Interviewer: What is the target?

Designer: It is a THUMP domain-containing protein from Archaea, and the chain used here may be only one domain of it. THUMP domains are best known from enzymes that modify RNA.

Interviewer: Here are the two starting chains. What does the binding site look like?
Target: MREFNLLVATQRGREDDCMSELWYLLREVGDEKALYDRTGIPGLIIVKSSLNPFEAVRRLRELAEERPWEFRYVLKVTPIEIVVPTDLEKIREAVKDLLGKIAPNETFRVTVNKRATTLSSREVIEAAASVVDRKVDLKNPDKIVQIEILGEVTGVSVLSPLDILSIAKIKENFIRKLRQ
Starting binder: RLSAEELLLLIEILFDKRHEEFMREVRKAMREGGDPEELEKAYRRFKRQYKKRLRKLAEKYFGQ

Predicted complex (target, then binder):
């Protein structure tokens, strides 16, 4: 099982370009030791950054806001905290291990993105939600229990809504600022 | 005077011209394994050339 702490989206067929671009970008923000691999799923690569994954995303966001043109193949970066075999019980255990990231008065939702699996989204959401004794808010959650199924392995994170880096949004904001 | 989209395009073209050969070298090293010191040298060379060209572009269009 491969260890990773970043899931990166790119255009289908551009995975090698994305990996080399991200090698450069992570070095620009101080990670010279990151490891890169394919998932076998078009448009997705995995990364083991030597940085805390939330810090890596924060630094990449700052870089993208300053130099958005350098992000040609990287489209989205999702921090991943725990990787388990794709199995409902293993997913439930991972979510339970991260429960401390959701304060007792905070709301949550579960987000499931699945690839190459026969598990239904409903089964996964029910398994994950079963161990989270917090209030659900589907529209404006304080935290997101993010579940990323990649065939035989699944990444699990508890995110704040802004912890995912989206390059398209940053480029839109950059262009708007230049027009002023 | 350049529109925001035109300026962004010029910057992207400048970056593209400088990084293509360097990125091929990175991709090759990732695929086959490469000498870390040679990659580090290539990375530093790319950054020097790119910074120099970007500064020239900024001087031309922003009066810097």
């Amino acid at each position: 099982m491969r260890e990773f702490n970043l899931l990166v989206a790119t255009q289908r067929g551009r995975e090698d370009d994305c990996m080399s671009e991200l090698w450069y970008l992570l070095r620009e923000v101080g990670d010279e030791k990151a490891l890169y691999d394919r998932t076998g799923i078009p448009g997705l690569i995995i990364v083991k950054s030597s940085l805390n994954p939330f810090e890596a995303v924060r630094r990449l966001r700052e870089l993208a806001e300053e130099r958005p043109w350098e992000f040609r193949y990287v489209l989205k970066v999702t921090p991943i905290e725990i990787v388990v075999p794709t199995d409902l019980e293993k997913i439930r255990e991972a979510v339970k291990d991260l429960l401390g990231k959701i304060a007792p008065n905070e709301t949550f939702r579960v987000t499931v993105n699945k690839r190459a699996t026969t598990l239904s989204s409903r089964e996964v959401i029910e398994a994950a939600a079963s161990v989270v004794d917090r209030k659900v808010d589907l529209k404006n959650p304080d935290k997101i229990v993010q579940i990323e199924i990649l065939g035989e392995v699944t990444g699990v994170s508890v995110l704040s809504p802004l912890d995912i880096l989206s390059i398209a949004k940053i480029k839109e904001n950059f262009i708007r600022k230049l027009r002023q | 005077r350049l529109s925001a989209e035109e300026l962004l395009l010029l910057i992207e073209i400048l970056f593209d011209k400088r990084h293509e050969e360097f990125m091929r070298e990175v991709r090759k090293a990732m695929r086959e394994g490469g000498d870390p010191e040679e990659l580090e040298k290539a990375y530093r060379r790319f950054k020097r050339q790119y910074k120099k060209r970007l500064r020239k572009l900024a001087e031309k269009y922003f009066g810097q």

Designer: The target's site is mostly helical. One helix supplies Asp16, Asp17, Met19, Ser20, Trp23, Tyr24, Arg27 and Glu28; Trp69 and Glu70 sit on another, with Arg72 and Tyr73 in the loop after it. Phe174, Leu178 and Arg179 lie on a third, and Tyr36 is on a strand. So greasy, aromatic surface is mixed with charges of both signs. The binder is a minibinder that meets it with two helices. Everything I describe, contacts and outcomes alike, comes from predicted structures scored at the interface, not from measurements.

Interviewer: Take p.Met30Trp first. What does the old residue do?

Designer: Met30, on the binder's first helix, packs against the target's Met19, Ser20, Trp23 and Tyr36. The mutant underperforms the starting design in silico, so the start remains the running best. The model doesn't settle on a dependable arrangement for Trp30, so no new contacts can be read. Perhaps the bulkier ring doesn't fit here.

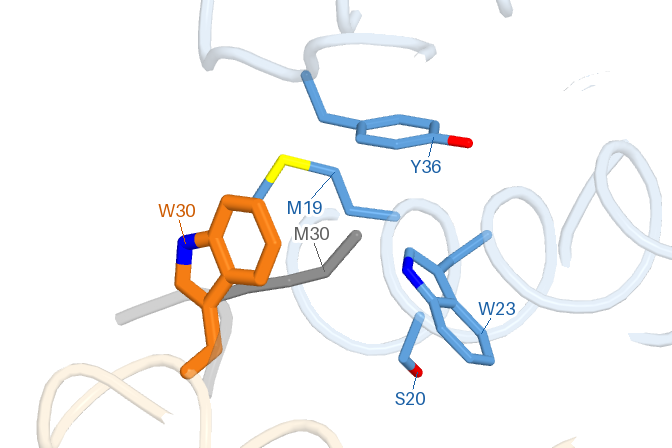
Close-up of p.Met30Trp laid onto the earlier design's pose, with the old side chain gray, the new one orange and the target's Met19, Ser20, Trp23 and Tyr36 blue. Each close-up shows one of several predicted models, with close polar atoms joined by dashes; a bond that most other predictions lack is treated as absent in the text.

Interviewer: And p.Arg27Ser?

Designer: The binder's Arg27 forms a salt bridge with the target's Asp17 and lies against Asp16 and Ser20. Computed binding stays about level, and the running best is kept. Ser27 only grazes Asp16 and Ser20. That suggests the salt bridge contributes little to the prediction, though serine is too short to replace it.

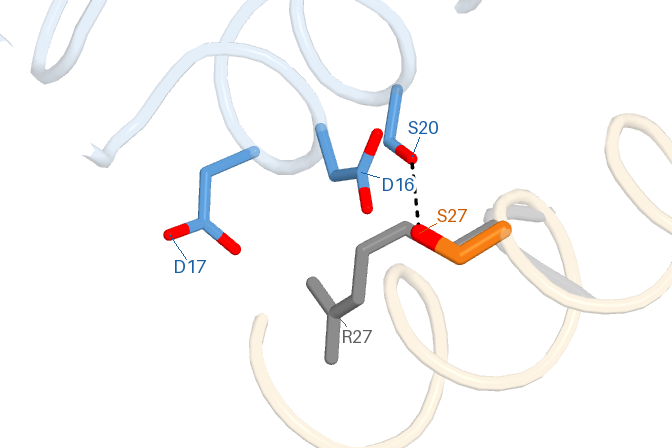
Close-up of p.Arg27Ser with the target's Asp16, Asp17 and Ser20.

Interviewer: Next is a double mutant, p.Phe22Asn/p.Met30Glu. What is being replaced?

Designer: Two greasy side chains on the first helix: Phe22, which packs on the target's Trp23, and Met30, with the four neighbours I listed. The mutant comes out behind in the prediction and is not carried forward. Neither new residue gets a reliable placement. Polar and charged groups probably suit this greasy patch poorly, but the two substitutions can't be separated.

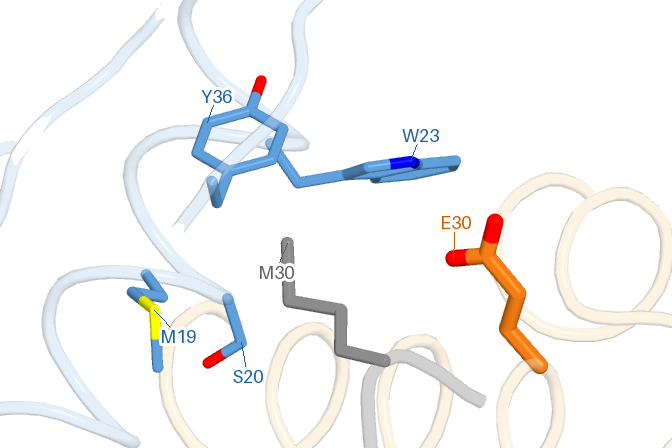
Close-up of p.Met30Glu laid onto the earlier design's pose, with the target's Met19, Ser20, Trp23 and Tyr36.

Interviewer: What about p.His19Asp?

Designer: His19 makes only light contact with the target's Arg72. With aspartate there, the design is less likely to bind, by the model, and the start still stands. An acid near an arginine might be expected to help, but the prediction gives Asp19 no trustworthy position. The contacts don't explain the drop.

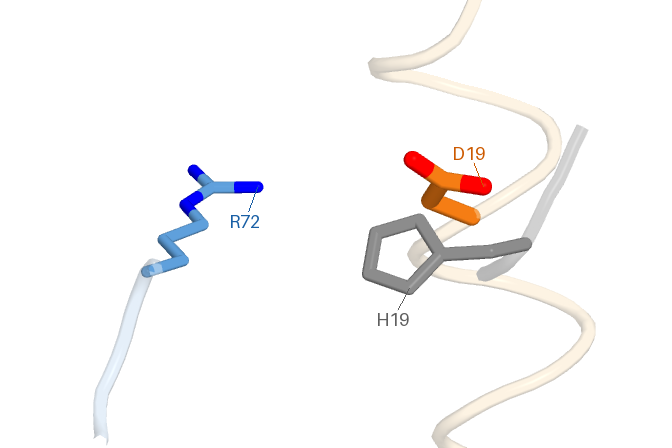
Close-up of p.His19Asp with the target's Arg72.

Interviewer: Position 19 appears again in p.His19Met/p.Val26Phe. What does Val26 touch?

Designer: The target's Ser20 and Trp23, while His19 still just brushes Arg72. This mutant outperforms the start in silico and becomes the running best. Met19 now packs on the target's Tyr24, and Phe26 keeps both of valine's contacts. Nearby, the binder's Met23 moves from Tyr24 to Tyr73, and a few contacts at the helix's start are lost. More greasy surface against aromatic residues may be the reason, but the pair shares the credit.

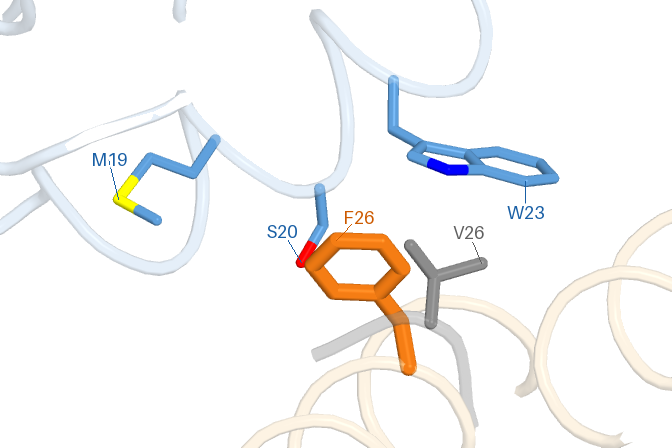
Close-up of p.Val26Phe with the target's Met19, Ser20 and Trp23.

Interviewer: From that new design, p.Met23Ser/p.Glu40Asp. What is at stake?

Designer: Met23 lies against the target's Asp17, Ser20, Glu21 and Tyr73. Glu40, on the binder's second helix, forms a salt bridge with the target's Arg27. The prediction barely moves, and the running best is unchanged. Ser23 hydrogen-bonds to Ser20, and Asp40 keeps the salt bridge. The retained charge pair may help explain the level result, although neither substitution is tested alone.

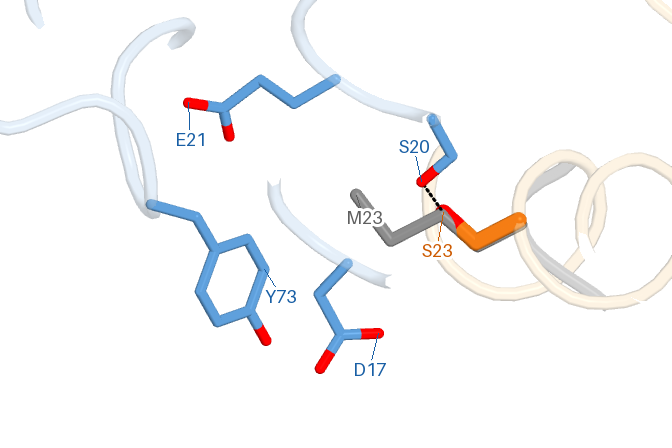
Close-up of p.Met23Ser with the target's Asp17, Ser20, Glu21 and Tyr73.

Interviewer: Now p.Phe22Leu, a greasy residue for a greasy residue.

Designer: Phe22 packs on the target's Trp23. Computed binding goes down sharply, and the mutant is dropped. Leu22 has no pose worth reading. Leucine is smaller and lacks the aromatic ring, so the ring itself may matter beside Trp23.

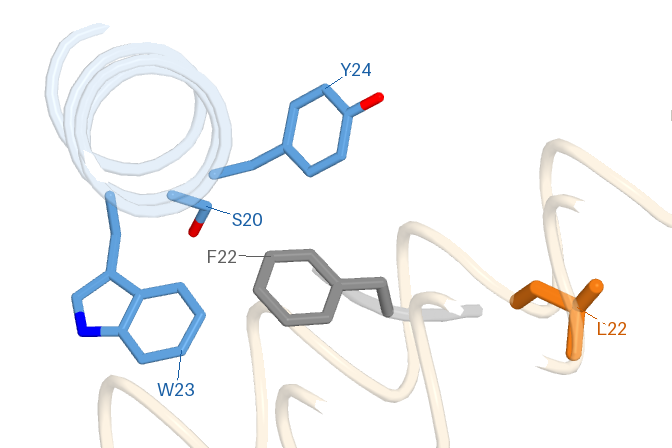
Close-up of p.Phe22Leu laid onto the earlier design's pose, with the target's Ser20, Trp23 and Tyr24.

Interviewer: What happens with p.Asp16Asn?

Designer: The binder's Asp16 packs on the target's Arg72 and forms a salt bridge with it. The asparagine version comes out ahead in the prediction and takes over as the running best. Asn16 still packs on Arg72 and hydrogen-bonds to it. So polarity is kept while the charge is lost, but the contacts don't show why that should be an improvement.

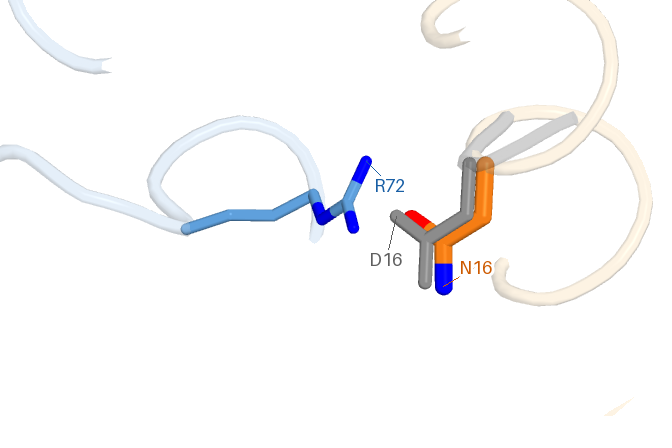
Close-up of p.Asp16Asn with the target's Arg72.

Interviewer: Same position, larger residue: p.Asn16Tyr?

Designer: It replaces the asparagine that packs on and hydrogen-bonds to Arg72. The mutant underperforms by a wide margin in silico, so Asn16 stays. Yet Tyr16 does find partners: it packs on the target's Arg72 and Tyr73 and hydrogen-bonds to Glu21. Meanwhile, the binder's Glu20 loses its salt bridge with Arg72, and Glu12 gains one. The ring's bulk may force that reshuffling, and new contacts alone don't guarantee a better prediction.

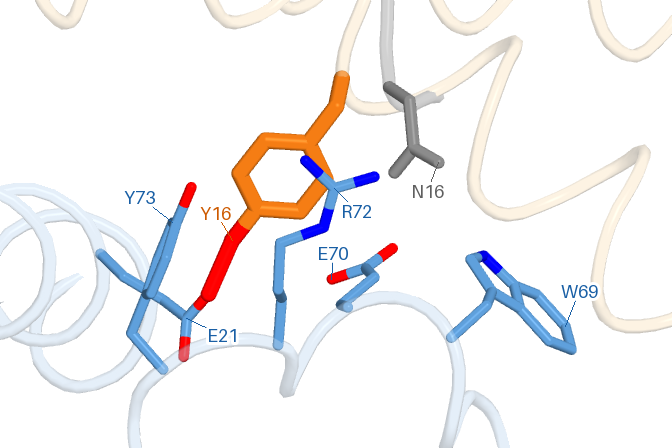
Close-up of p.Asn16Tyr with the target's Glu21, Trp69, Glu70, Arg72 and Tyr73.

Interviewer: Let's move to Phe15, beginning with p.Phe15Val.

Designer: Phe15 sits on the first helix, against the target's Tyr24, Trp69 and Glu70. With valine, the design is far less likely to bind, by the model, and the running best holds. No dependable contacts remain at the position. Valine is much smaller, so it probably leaves the two aromatic residues poorly covered.

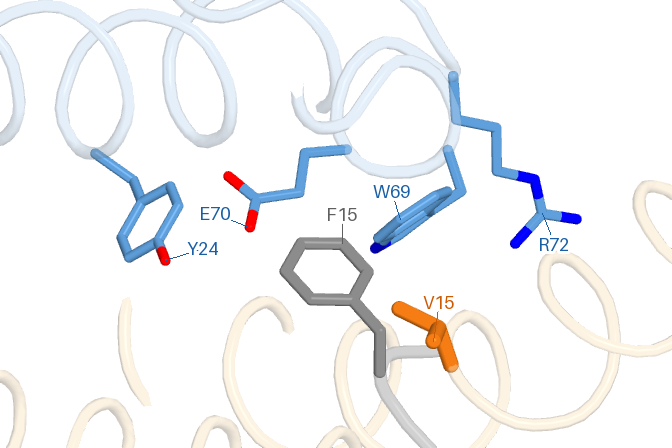
Close-up of p.Phe15Val with the target's Tyr24, Trp69, Glu70 and Arg72.

Interviewer: And a charged residue there, p.Phe15Glu?

Designer: The same three contacts are at stake. Computed binding again falls a long way, and the substitution is discarded. The model can't place Glu15 with any certainty. A negative charge is a likely mismatch for aromatic surface, and the target's Glu70 is negative too.

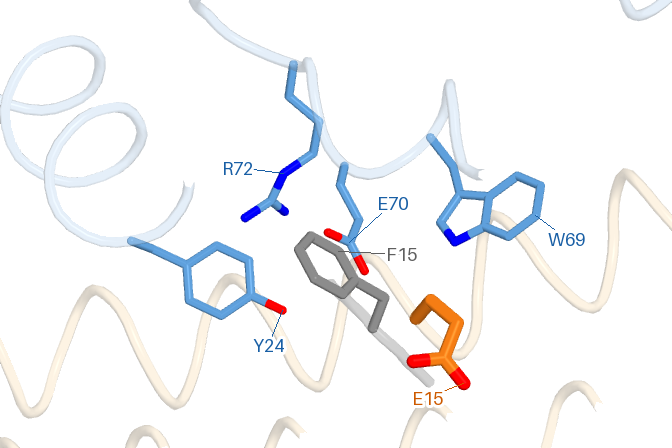
Close-up of p.Phe15Glu with the target's Tyr24, Trp69, Glu70 and Arg72.

Interviewer: Then the opposite charge, in p.Phe15Arg/p.Phe46Val. What does Phe46 do?

Designer: It packs on the target's Tyr24 from the second helix, so both substitutions remove an aromatic ring that touches that tyrosine. The double mutant lands far behind in the prediction, and the running best is retained. Neither replacement is placed reliably. Losing both rings is a plausible cause, but their shares are unknown.

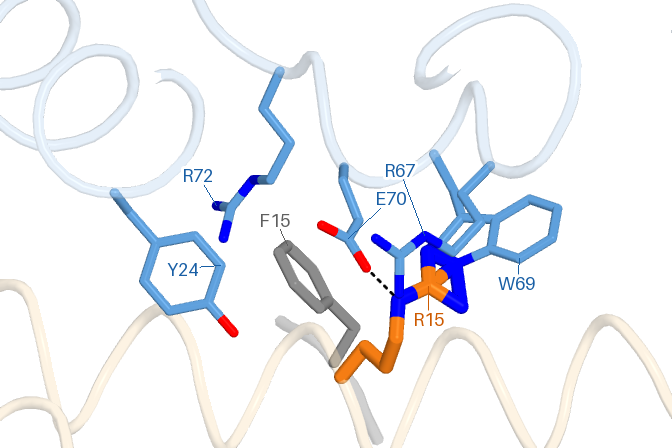
Close-up of p.Phe15Arg with the target's Tyr24, Arg67, Trp69, Glu70 and Arg72.

Interviewer: Is p.Phe15Met a gentler test?

Designer: In chemistry, yes: methionine is long and greasy, and it faces the same Tyr24, Trp69 and Glu70. Even so, the mutant does much worse in silico and goes no further. Met15 has no clear position in the prediction. Greasiness without a ring appears not to be enough.

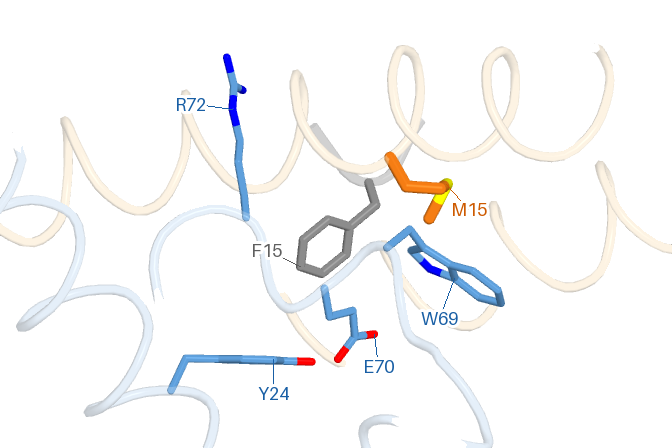
Close-up of p.Phe15Met with the target's Tyr24, Trp69, Glu70 and Arg72.

Interviewer: Next, p.Phe22Tyr/p.Lys47Ile. What do those two hold?

Designer: Phe22 packs on the target's Trp23, and Lys47, on the second helix, forms a salt bridge with the target's Glu28. The model puts this mutant far below the running best, which stays put. Neither new side chain can be located confidently. Isoleucine can't pair with Glu28, and tyrosine adds a polar group, but the result can't be assigned to either.

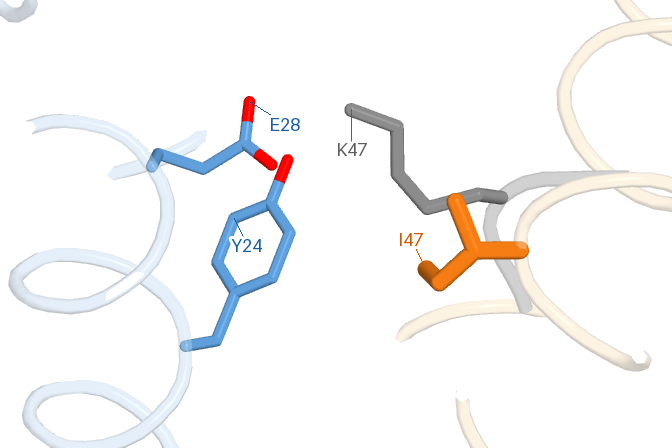
Close-up of p.Lys47Ile laid onto the earlier design's pose, with the target's Tyr24 and Glu28.

Interviewer: Back to position 27, with p.Arg27Gln.

Designer: The binder's Arg27 still has its salt bridge with the target's Asp17. The glutamine mutant is more likely to bind, by the model, and becomes the running best. Gln27 hydrogen-bonds to Asp17 and Ser20 and packs on Asp16. Phe22 also gains contact with Tyr24, while Asn16 gives up its hydrogen bond to Arg72. A side chain that is polar but uncharged, and longer than serine, seems to suit this spot.

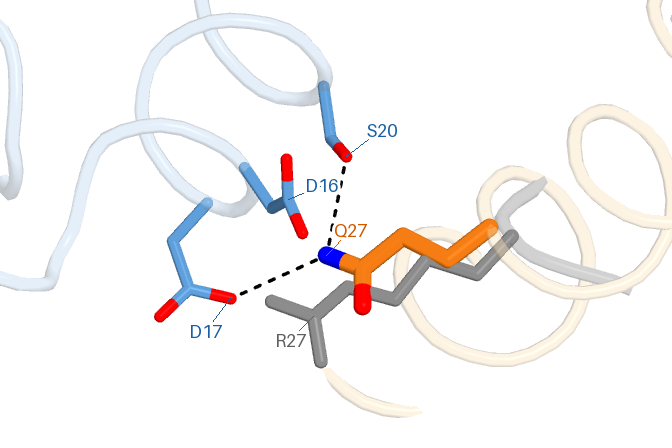
Close-up of p.Arg27Gln with the target's Asp16, Asp17 and Ser20.

Interviewer: And p.Phe15Leu, in this updated design?

Designer: Phe15 has the same three neighbours as before. Leucine underperforms heavily in silico, and the phenylalanine is kept. Once more, the new residue's position can't be trusted. Like methionine, leucine is greasy but has no ring.

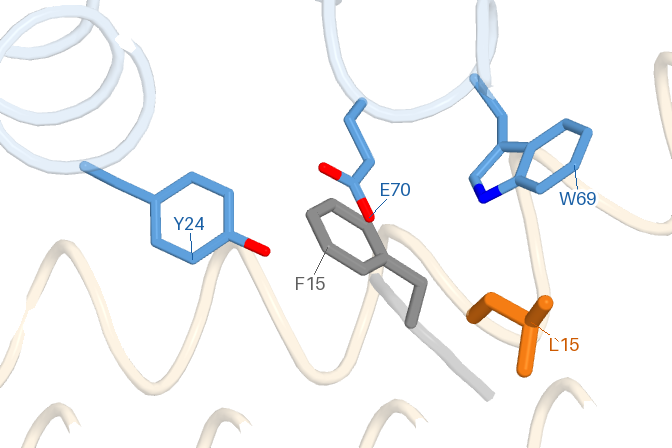
Close-up of p.Phe15Leu with the target's Tyr24, Trp69 and Glu70.

Interviewer: Now p.Leu8Val/p.Met30Trp. Tryptophan at 30 has come up before; what is the setting this time?

Designer: Met30 no longer has a steady contact with the target in this design, while Leu8 packs on Trp69, Phe174 and Leu178. The mutant comes out ahead in the prediction and is carried forward. Val8 keeps all three of leucine's contacts, and Trp30 packs on the target's Met19 and Tyr36. Trp30 may be filling space that Met30 left unused, but the pair is tested only together.

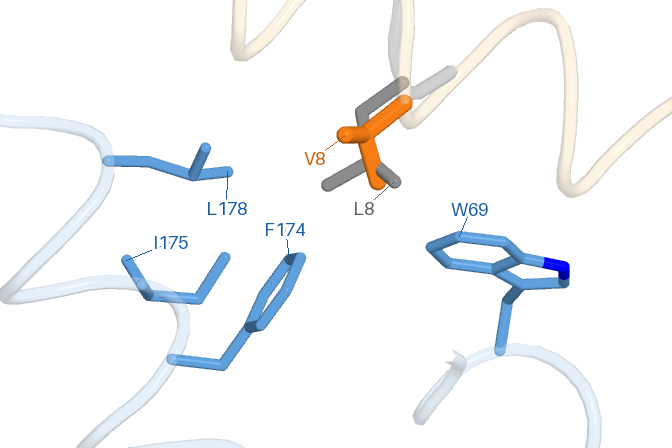
Close-up of p.Leu8Val with the target's Trp69, Phe174, Ile175 and Leu178.

Interviewer: Where does that leave the design?

Designer: That mutant is the overall best, and its predicted binding is far better than the start's. It carries Val8, Asn16, Met19, Phe26, Gln27 and Trp30. Whether it binds in reality is unknown.
Final design: RLSAEELVLLIEILFNKRMEEFMREFQKAWREGGDPEELEKAYRRFKRQYKKRLRKLAEKYFGQ

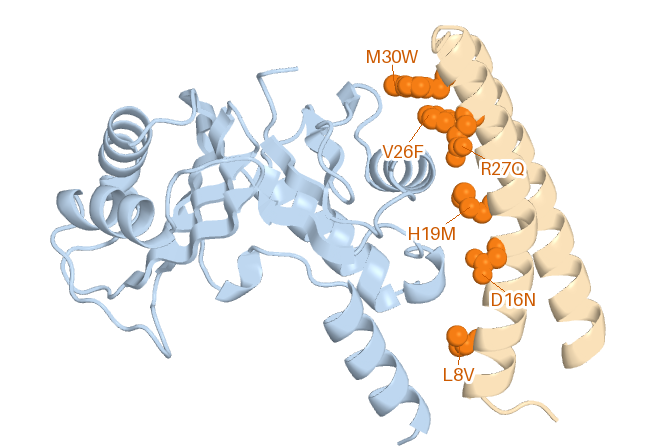
The whole final complex, with the target pale blue, the binder pale orange and the side chains that differ from the start shown as orange spheres.

Interviewer: So what does this target want from a binder?

Designer: The predictions favor an aromatic core on the first helix. Phe15, against Tyr24, Trp69 and Glu70, is the clearest case: valine, leucine, methionine and glutamate each fail badly there alone, and arginine does so alongside a second change. Phe22, by Trp23, also looks hard to replace. Leucine alone costs a lot, while asparagine and tyrosine were tried only in pairs.

Around that core, greasy residues are favored at 8, 19 and 26, though their gains come from paired substitutions. Position 30 depends on context: tryptophan does worse in the starting design but is part of the better pair later.

Facing the target's acidic Asp16 and Asp17, position 27 favors glutamine over arginine, and serine roughly matches arginine. At 16, near Arg72, a small polar asparagine is preferred to aspartate, and a bulky tyrosine is best avoided. On the second helix, it seems sensible to keep an acid at 40 for the target's Arg27 and a lysine at 47 for Glu28, but neither has been tested in isolation.